Interviewer: This site on bacterial holo-[acyl-carrier-protein] synthase mixes greasy helical surface with several basic side chains and a glycine-rich loop. How does a small protein cover the hydrophobic part while satisfying the charges around it?

The target sequence: MIIGIGTDIVEIERIREMIARHGDHFLNRCFTPNEIEYAQRHRDSAVRFSGRWAAKEAVVKVLGTGFVQGITFHDIEVISLHTGQPTVQLSGEALQISQQLKIAEIKLTISHAREYATATAIGVSA

The starting minibinder, 66 residues long: MRSLDLFVERTNAVFIAFDLGIDLSRVPTNPEGGYDPYIDRAPLTVEVASDEAERRSRAVIERILR

Computed backbone of the complex, before any changes:
Amino acid sequence: MIIGIGTDIVEIERIREMIARHGDHFLNRCFTPNEIEYAQRHRDSAVRFSGRWAAKEAVVKVLGTGFVQGITFHDIEVISLHTGQPTVQLSGEALQISQQLKIAEIKLTISHAREYATATAIGVSA
Amino acid sequence: MRSLDLFVERTNAVFIAFDLGIDLSRVPTNPEGGYDPYIDRAPLTVEVASDEAERRSRAVIERILR
């Protein structure tokens, strides 16, 4: 059963500008070490960071929480399988909310074009 | 002390908060904190202590919302 759906779109140039202005301060605040390592293996890392950004925002929308304390960027980690398919690992507040919603898995897809990256997330029950 | 009260797309609110040194925990992800998931907008209050601080803050905000 589908519990929730979320999507987001971000301009790659905006992410590139944040990286240029803030460097590691931005990256470490918004991405996990694994996500940073993954993106930096690619020639245009801003494209990969933008996809991860859209994915985290899409997952937040799946969780649709009314809790007072919000979800952090590190609570949602995008992990690539050996096939290249992206998956989501939740921790902290995001994990607790997903358990309350009875979400067994979050399906994720990420796409990009020249100027935009987008992601769609679907929370599914067992 | 004056404040600039924003209600903008959540990504823009996060970028503004980062550029102005505002703690990212102040950009809510939940409806009780004021986040509207249907239009993807979040509140952000920018406190400014002087005319100079206000000019600098408005310049950052304008650049990001451009």

Designer: It begins with its first helix. The binder's Thr11, Val14, Phe15 and Phe18 lie against a target surface that includes Met18, Phe26, Trp53 and Phe73. Binder Arg10 and Asp19 form salt bridges with target Glu57 and Arg21, respectively. All structures and effects here are computed, not measured, and come from how a prediction model rates the interface.

Interviewer: The first round swaps Y38R in the binder's long loop and P43T in its second strand. What happens?

Designer: The pair is predicted to improve binding and becomes the incumbent, the best design so far. Neither position touches the target steadily, before or after. Elsewhere, binder Thr29 settles against target Phe67 and Gly70, and binder Tyr35 against target Thr65, so the benefit may come indirectly from a repositioned loop.

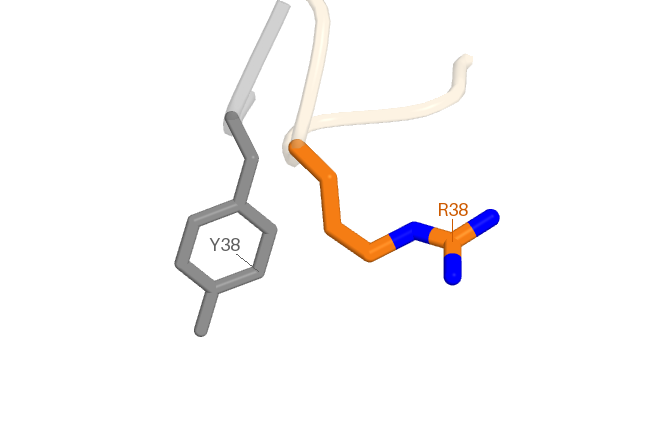
The binder's Y38R swap, with no target residue near enough to draw; close-ups show old side chains in gray, new ones in orange and target residues in blue. Throughout, dashed lines are the polar contacts of just the one model drawn; only those that persist from model to model count as bonds in the text.

Interviewer: What about V14I and D19E, both in the first helix?

Designer: They are predicted to destabilize the complex greatly, so the incumbent stays. Binder Ile14 reaches target Phe73 as well as Trp53, while Glu19 keeps the hydrogen bond to target His22 but lacks the bridge to Arg21. Binder Phe18 and Thr29 also lose contacts. Extra bulk at 14 may shift the helix, though the swaps aren't separated here.

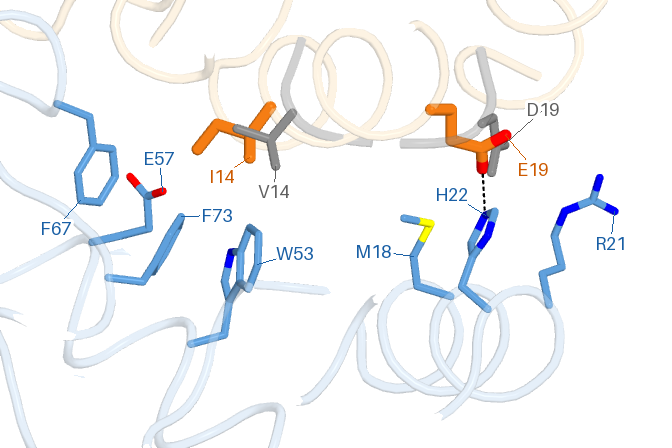
D19E and V14I, with target Met18, Arg21, His22, Trp53, Glu57, Phe67 and Phe73.

Interviewer: Next come S25D, G33S and D40G, all in the loop.

Designer: These are predicted to stabilize the complex, and all are carried forward. Binder Ser25 only grazed target Arg29; Asp25 forms a salt bridge with it, as does binder Asp23 now. Gly40 gives up a bridge to target Lys61 but also removes a negative charge near target Asp8. Position 33 has no steady contact either way. Better charge matching is a plausible explanation.

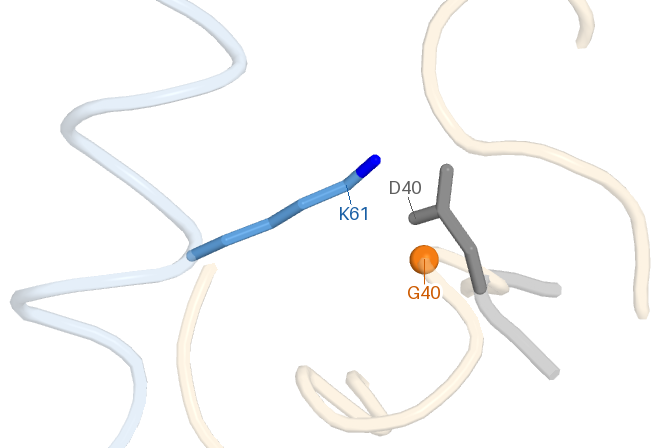
D40G beside target Lys61.

Interviewer: And Y35V with P37D, in that same loop?

Designer: Binding is predicted to be impaired, and both are dropped. The ring of binder Tyr35 covers target Val60, Lys61 and Gly64, whereas the shorter valine has no lasting contact. Binder Pro37 rests on target Lys61 and Gly64, but aspartate only brushes Gly64. The loop seems to lose its footing on this helix.

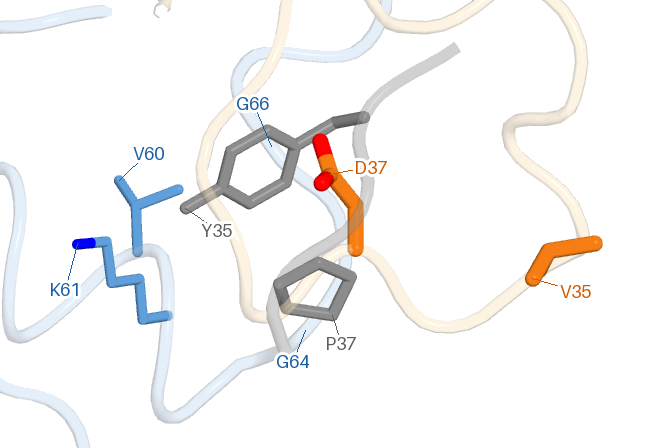
P37D and Y35V, with target Val60, Lys61, Gly64 and Gly66.

Interviewer: How does R10L in the first helix fare alongside D25Q and Y35R in the loop?

Designer: The trio is predicted to impair binding severely and is discarded. The variant has no reliable placement, so its new contacts can't be read. It gives up the charges that pair with target Glu57 and Arg29, plus the binder's Tyr35 ring, and any of those losses could matter.

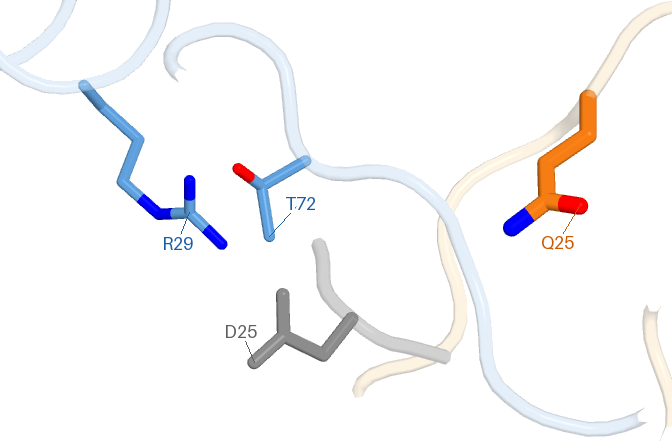
D25Q, with the variant overlaid on the earlier design's pose, near target Arg29 and Thr72.

Interviewer: What do I39T in the loop and A53D in the second helix do?

Designer: They are predicted to improve binding, giving a new incumbent. Both make the binder more polar at positions with no steady target contact. Binder Asn30 now leans on target Gln69 instead of hydrogen bonding to its backbone, but the contacts don't explain the gain.

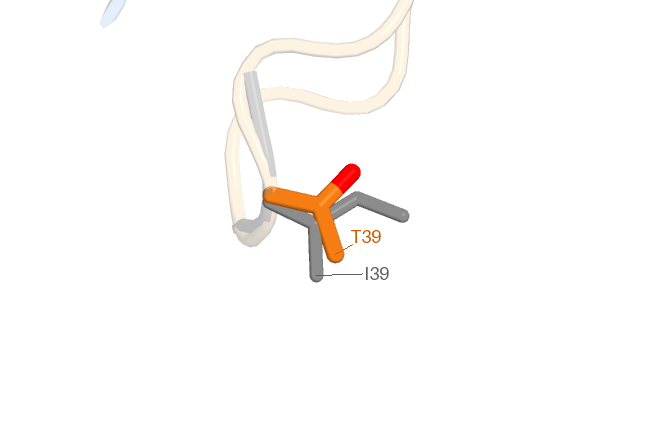
I39T, with no target residue near enough to draw.

Interviewer: Suppose E9S goes into the first strand, and R38Y restores the loop's tyrosine.

Designer: Predicted binding is essentially unchanged, and the incumbent stands. Binder position 9 stays clear of the target, and Tyr38 only skims target Thr65. This suggests that arginine at 38 isn't essential in this design.

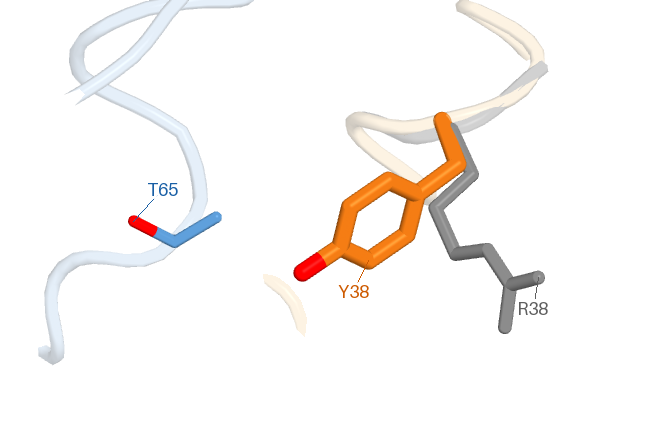
R38Y near target Thr65.

Interviewer: Then there is D19L in the first helix, with P31L and G40D in the loop.

Designer: This set is predicted to destabilize the complex badly and isn't kept. Binder Leu19 lies against target Met18 and His22 but cannot replace aspartate's salt bridge and hydrogen bond. Leu31 loses proline's light touch on target Gly64, Thr65 and Gly66. Asp40 regains the bridge to target Lys61, along with the unfavorable closeness to Asp8, and the whole binder shifts.

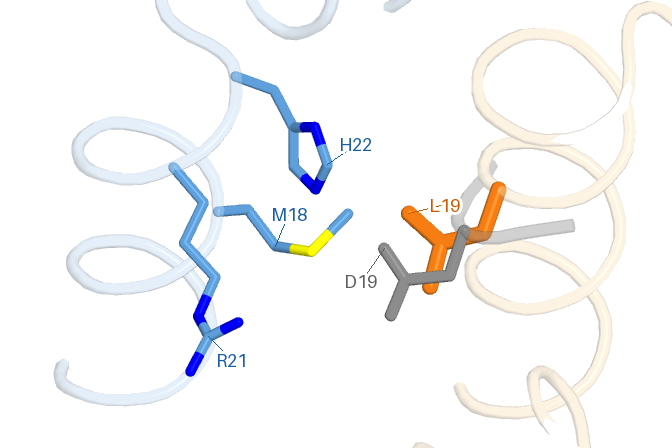
D19L, with target Met18, Arg21 and His22.

Interviewer: What if the first helix takes R10L, N12M and F15K together?

Designer: A large destabilization is predicted, with no trustworthy pose, so they are dropped. In the incumbent, binder Arg10 pairs with target Glu57, Asn12 hydrogen bonds to target Arg14, and Phe15 nestles among target Arg14, Ile15, Met18, Phe26 and Trp53. Lysine probably suits that largely greasy pocket poorly, though the polar losses could also contribute.

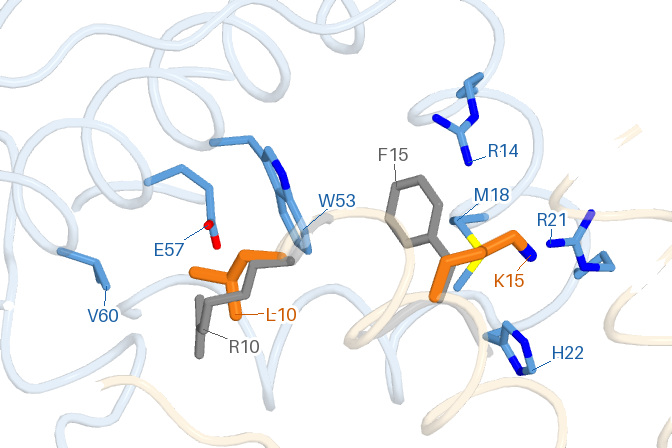
F15K and R10L, with the variant overlaid on the earlier design's pose, near target Arg14, Met18, Arg21, His22, Trp53, Glu57 and Val60.

Interviewer: How about F15Y in that helix, with P37L in the loop?

Designer: These are predicted to impair binding sharply, and the incumbent remains. Binder Tyr15 keeps most of phenylalanine's neighbors but loses target Phe26, perhaps because the hydroxyl is unwelcome in a nonpolar pocket. Leu37 still meets target Gly64, but binder Tyr35 no longer does, so losing proline's rigidity may matter too.

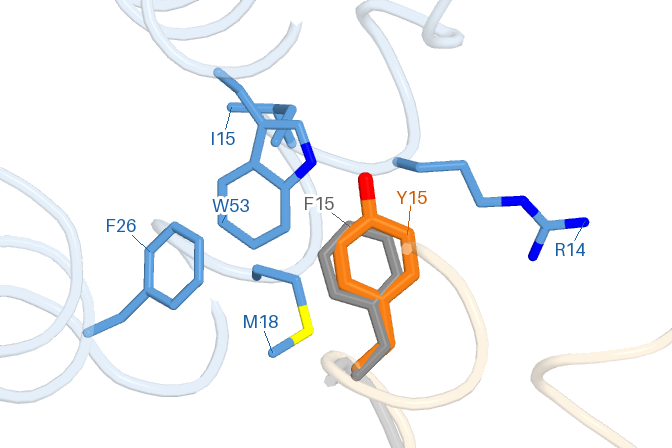
F15Y, with target Arg14, Ile15, Met18, Phe26 and Trp53.

Interviewer: What follows from the neighboring loop swaps P31A, E32Q and S33N?

Designer: They are predicted to leave stability about where it is, and aren't adopted. Binder Ala31 makes a backbone hydrogen bond with target Gly64, Gln32 presses more closely on target Phe67, and Asn33 brushes target Val68 and Gln69. Meanwhile binder Asn30 exchanges partners, so the loop appears to trade one arrangement for an equivalent one.

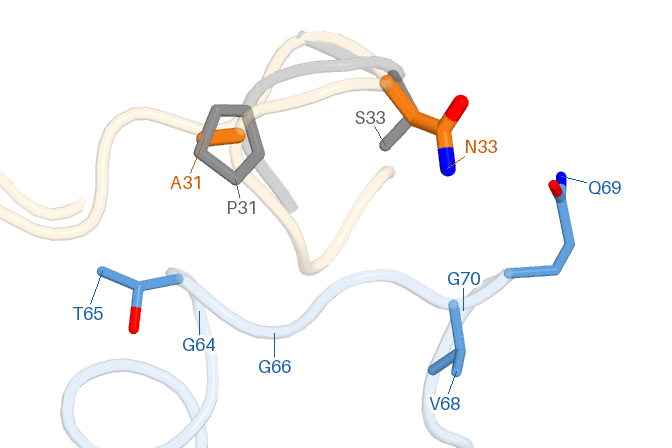
P31A and S33N, with target Gly64, Thr65, Gly66, Val68, Gln69 and Gly70.

Interviewer: And F18Y in the first helix, paired with S33K in the loop?

Designer: The pair is predicted to destabilize the complex and is set aside. Binder Tyr18 keeps the ring's contacts with target Met18, His22, His25, Phe26 and Arg29, and adds hydrogen bonds to His25 and the Phe26 backbone. Lys33 grazes target Val68 where serine grazed Gln69. The new bonds may not repay the cost of stripping water from the hydroxyl, or the lysine may be responsible.

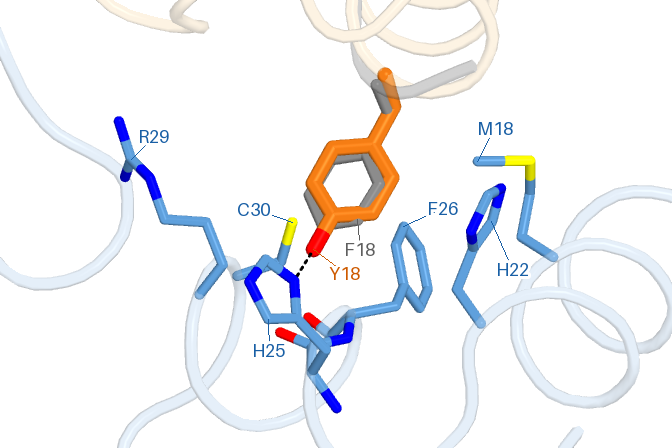
F18Y, with target Met18, His22, His25, Phe26, Arg29 and Cys30.

Interviewer: Where do P31L, P37Q and G40W take the loop?

Designer: They are predicted to impair binding, so none is retained. Binder Gln37 hydrogen bonds to target Thr65, and Trp40 covers target Lys61 and Gly64, while Leu31 only skims Thr65. But binder Leu24 leaves target Phe73, and binder Thr29 leaves target Val60. The bulkier loop may gain local contacts at the expense of its overall fit.

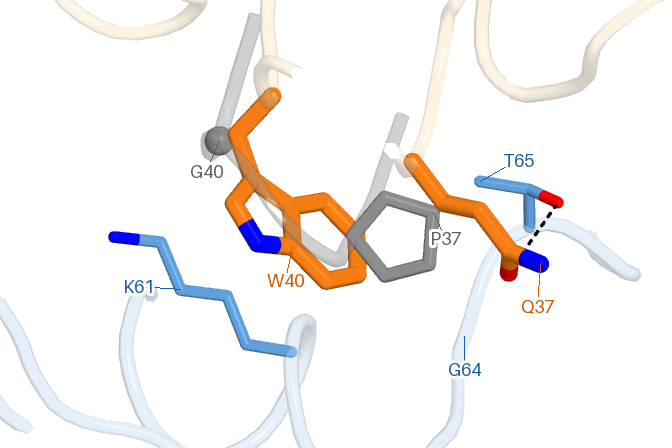
P37Q and G40W, with target Lys61, Gly64 and Thr65.

Interviewer: What about glutamines in the loop, D23Q and P31Q?

Designer: The predicted destabilization is large, and the incumbent holds. Binder Asp23 bridges to target Arg29, whereas neutral Gln23 finds no steady partner. Gln31 retains only a faint touch on target Thr65. The missing charge is a likely contributor, though it isn't tested alone.

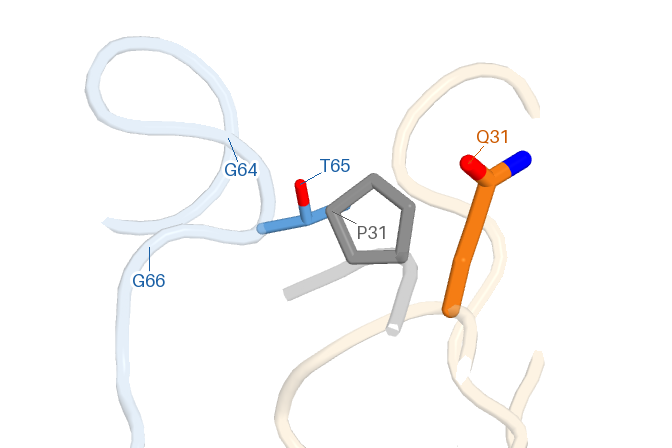
P31Q, with target Gly64, Thr65 and Gly66.

Interviewer: How does the loop take P31K with Y35L?

Designer: Those swaps are predicted to impair binding and are left behind. Binder Lys31 makes the same backbone hydrogen bond to target Gly64 that alanine did. Leu35, however, hardly reaches target Val60 and loses Lys61 and Gly64. As with valine, an aliphatic side chain seems a poor substitute for the broad ring.

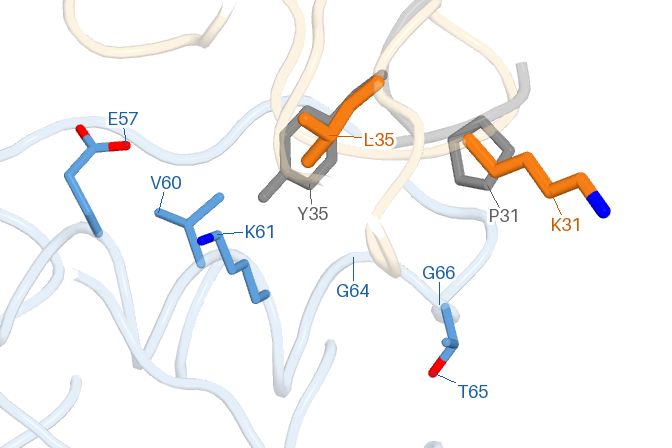
Y35L and P31K, with target Glu57, Val60, Lys61, Gly64, Thr65 and Gly66.

Interviewer: Now T11F and V14Y in the first helix, with T29L in the loop?

Designer: Together they are predicted to destabilize the complex heavily, and they are discarded. Binder Phe11 touches target Arg14 and Trp53 but lacks threonine's hydrogen bond to Trp53. Tyr14 reaches no partners beyond valine's, and Leu29 keeps target Ile71 but loses Val60. These spots may have little room for larger side chains.

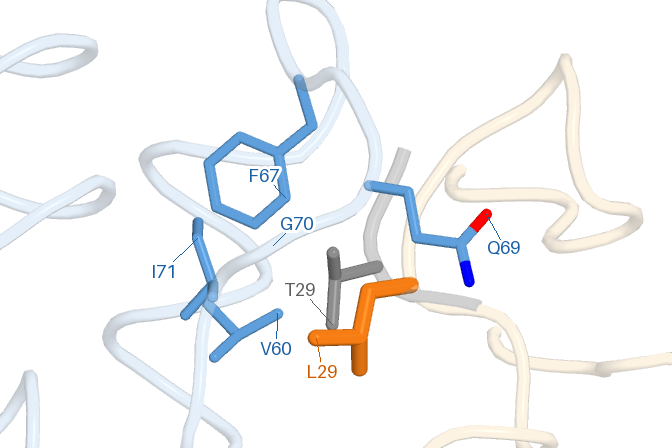
T29L, with target Val60, Phe67, Gln69, Gly70 and Ile71.

Interviewer: What happens when D19E is paired with I64V in the second helix?

Designer: No appreciable change in binding is predicted, so the incumbent stays. This time binder Glu19 keeps both the bridge to target Arg21 and the hydrogen bond to His22. Position 64 bonds to target Arg14 through its backbone, which valine preserves. Glutamate's tolerance here points toward V14I in the second round, although the surrounding design differs.

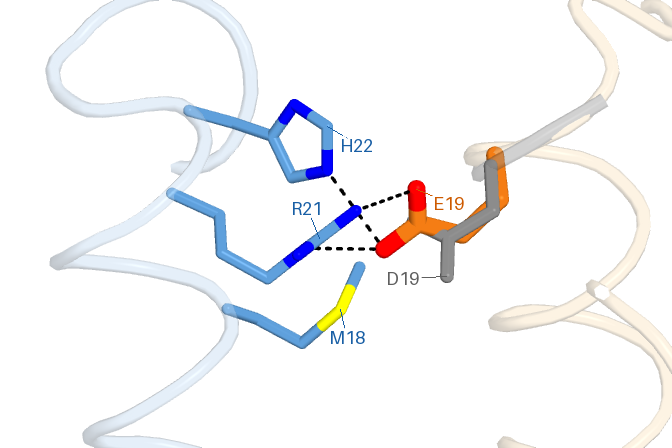
D19E, with target Met18, Arg21 and His22.

Interviewer: And I64V with D25E in the loop?

Designer: Again the complex is predicted to be about equally stable, and neither swap is taken. In the current incumbent, binder Asp25 merely grazes target Thr72. The longer Glu25 bridges to target Arg29, perhaps adding little because binder Asp23 already does so. Val64 keeps its backbone bond.

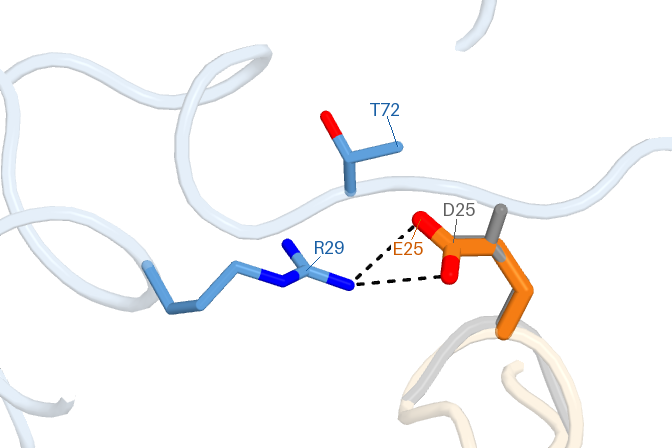
D25E, with target Arg29 and Thr72.

Interviewer: Which design comes out best overall?

Designer: The incumbent from round six, carrying S25D, G33S, Y38R, I39T, D40G, P43T and A53D. It is predicted to bind far better than the start, with a confidently modelled interface.

Its sequence: MRSLDLFVERTNAVFIAFDLGIDLDRVPTNPESGYDPRTGRATLTVEVASDEDERRSRAVIERILR

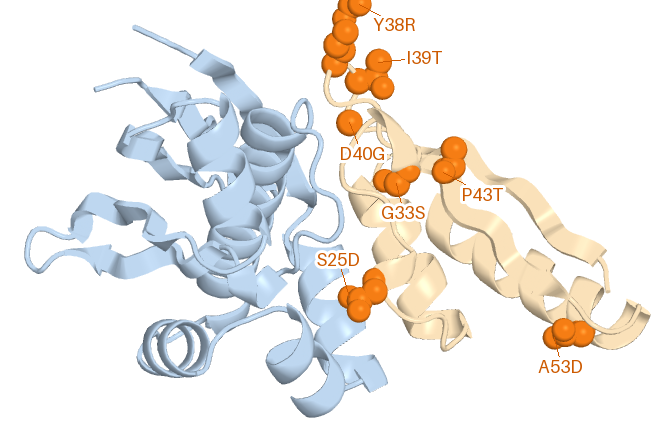
The whole final complex, with the target in pale blue, the binder in pale orange and side chains that differ from the start as orange spheres.

Interviewer: So what does this target want from a binder?

Designer: The predictions favor a first helix with compact Thr11 and Val14 against target Trp53, and phenylalanines at 15 and 18 against target Met18 and Phe26. Around that core they favor binder Arg10 facing target Glu57, Asn12 facing target Arg14, an acid at 19 for target Arg21 and His22, and Asp23 for target Arg29.

In the binder's loop, they favor Leu24 on target Phe73, Thr29 on target Val60 and Ile71, and Tyr35 and Pro37 on the helix ending at target Gly64. Small residues suit 31 and 40, while 32, 33 and 38 allow some variation.

They disfavor designs that enlarge the core side chains, add hydroxyls to the phenylalanines, remove paired charges or replace the Tyr35 ring. Because every round combines swaps, these preferences are inferences, and an added contact alone is no guarantee of better predicted binding.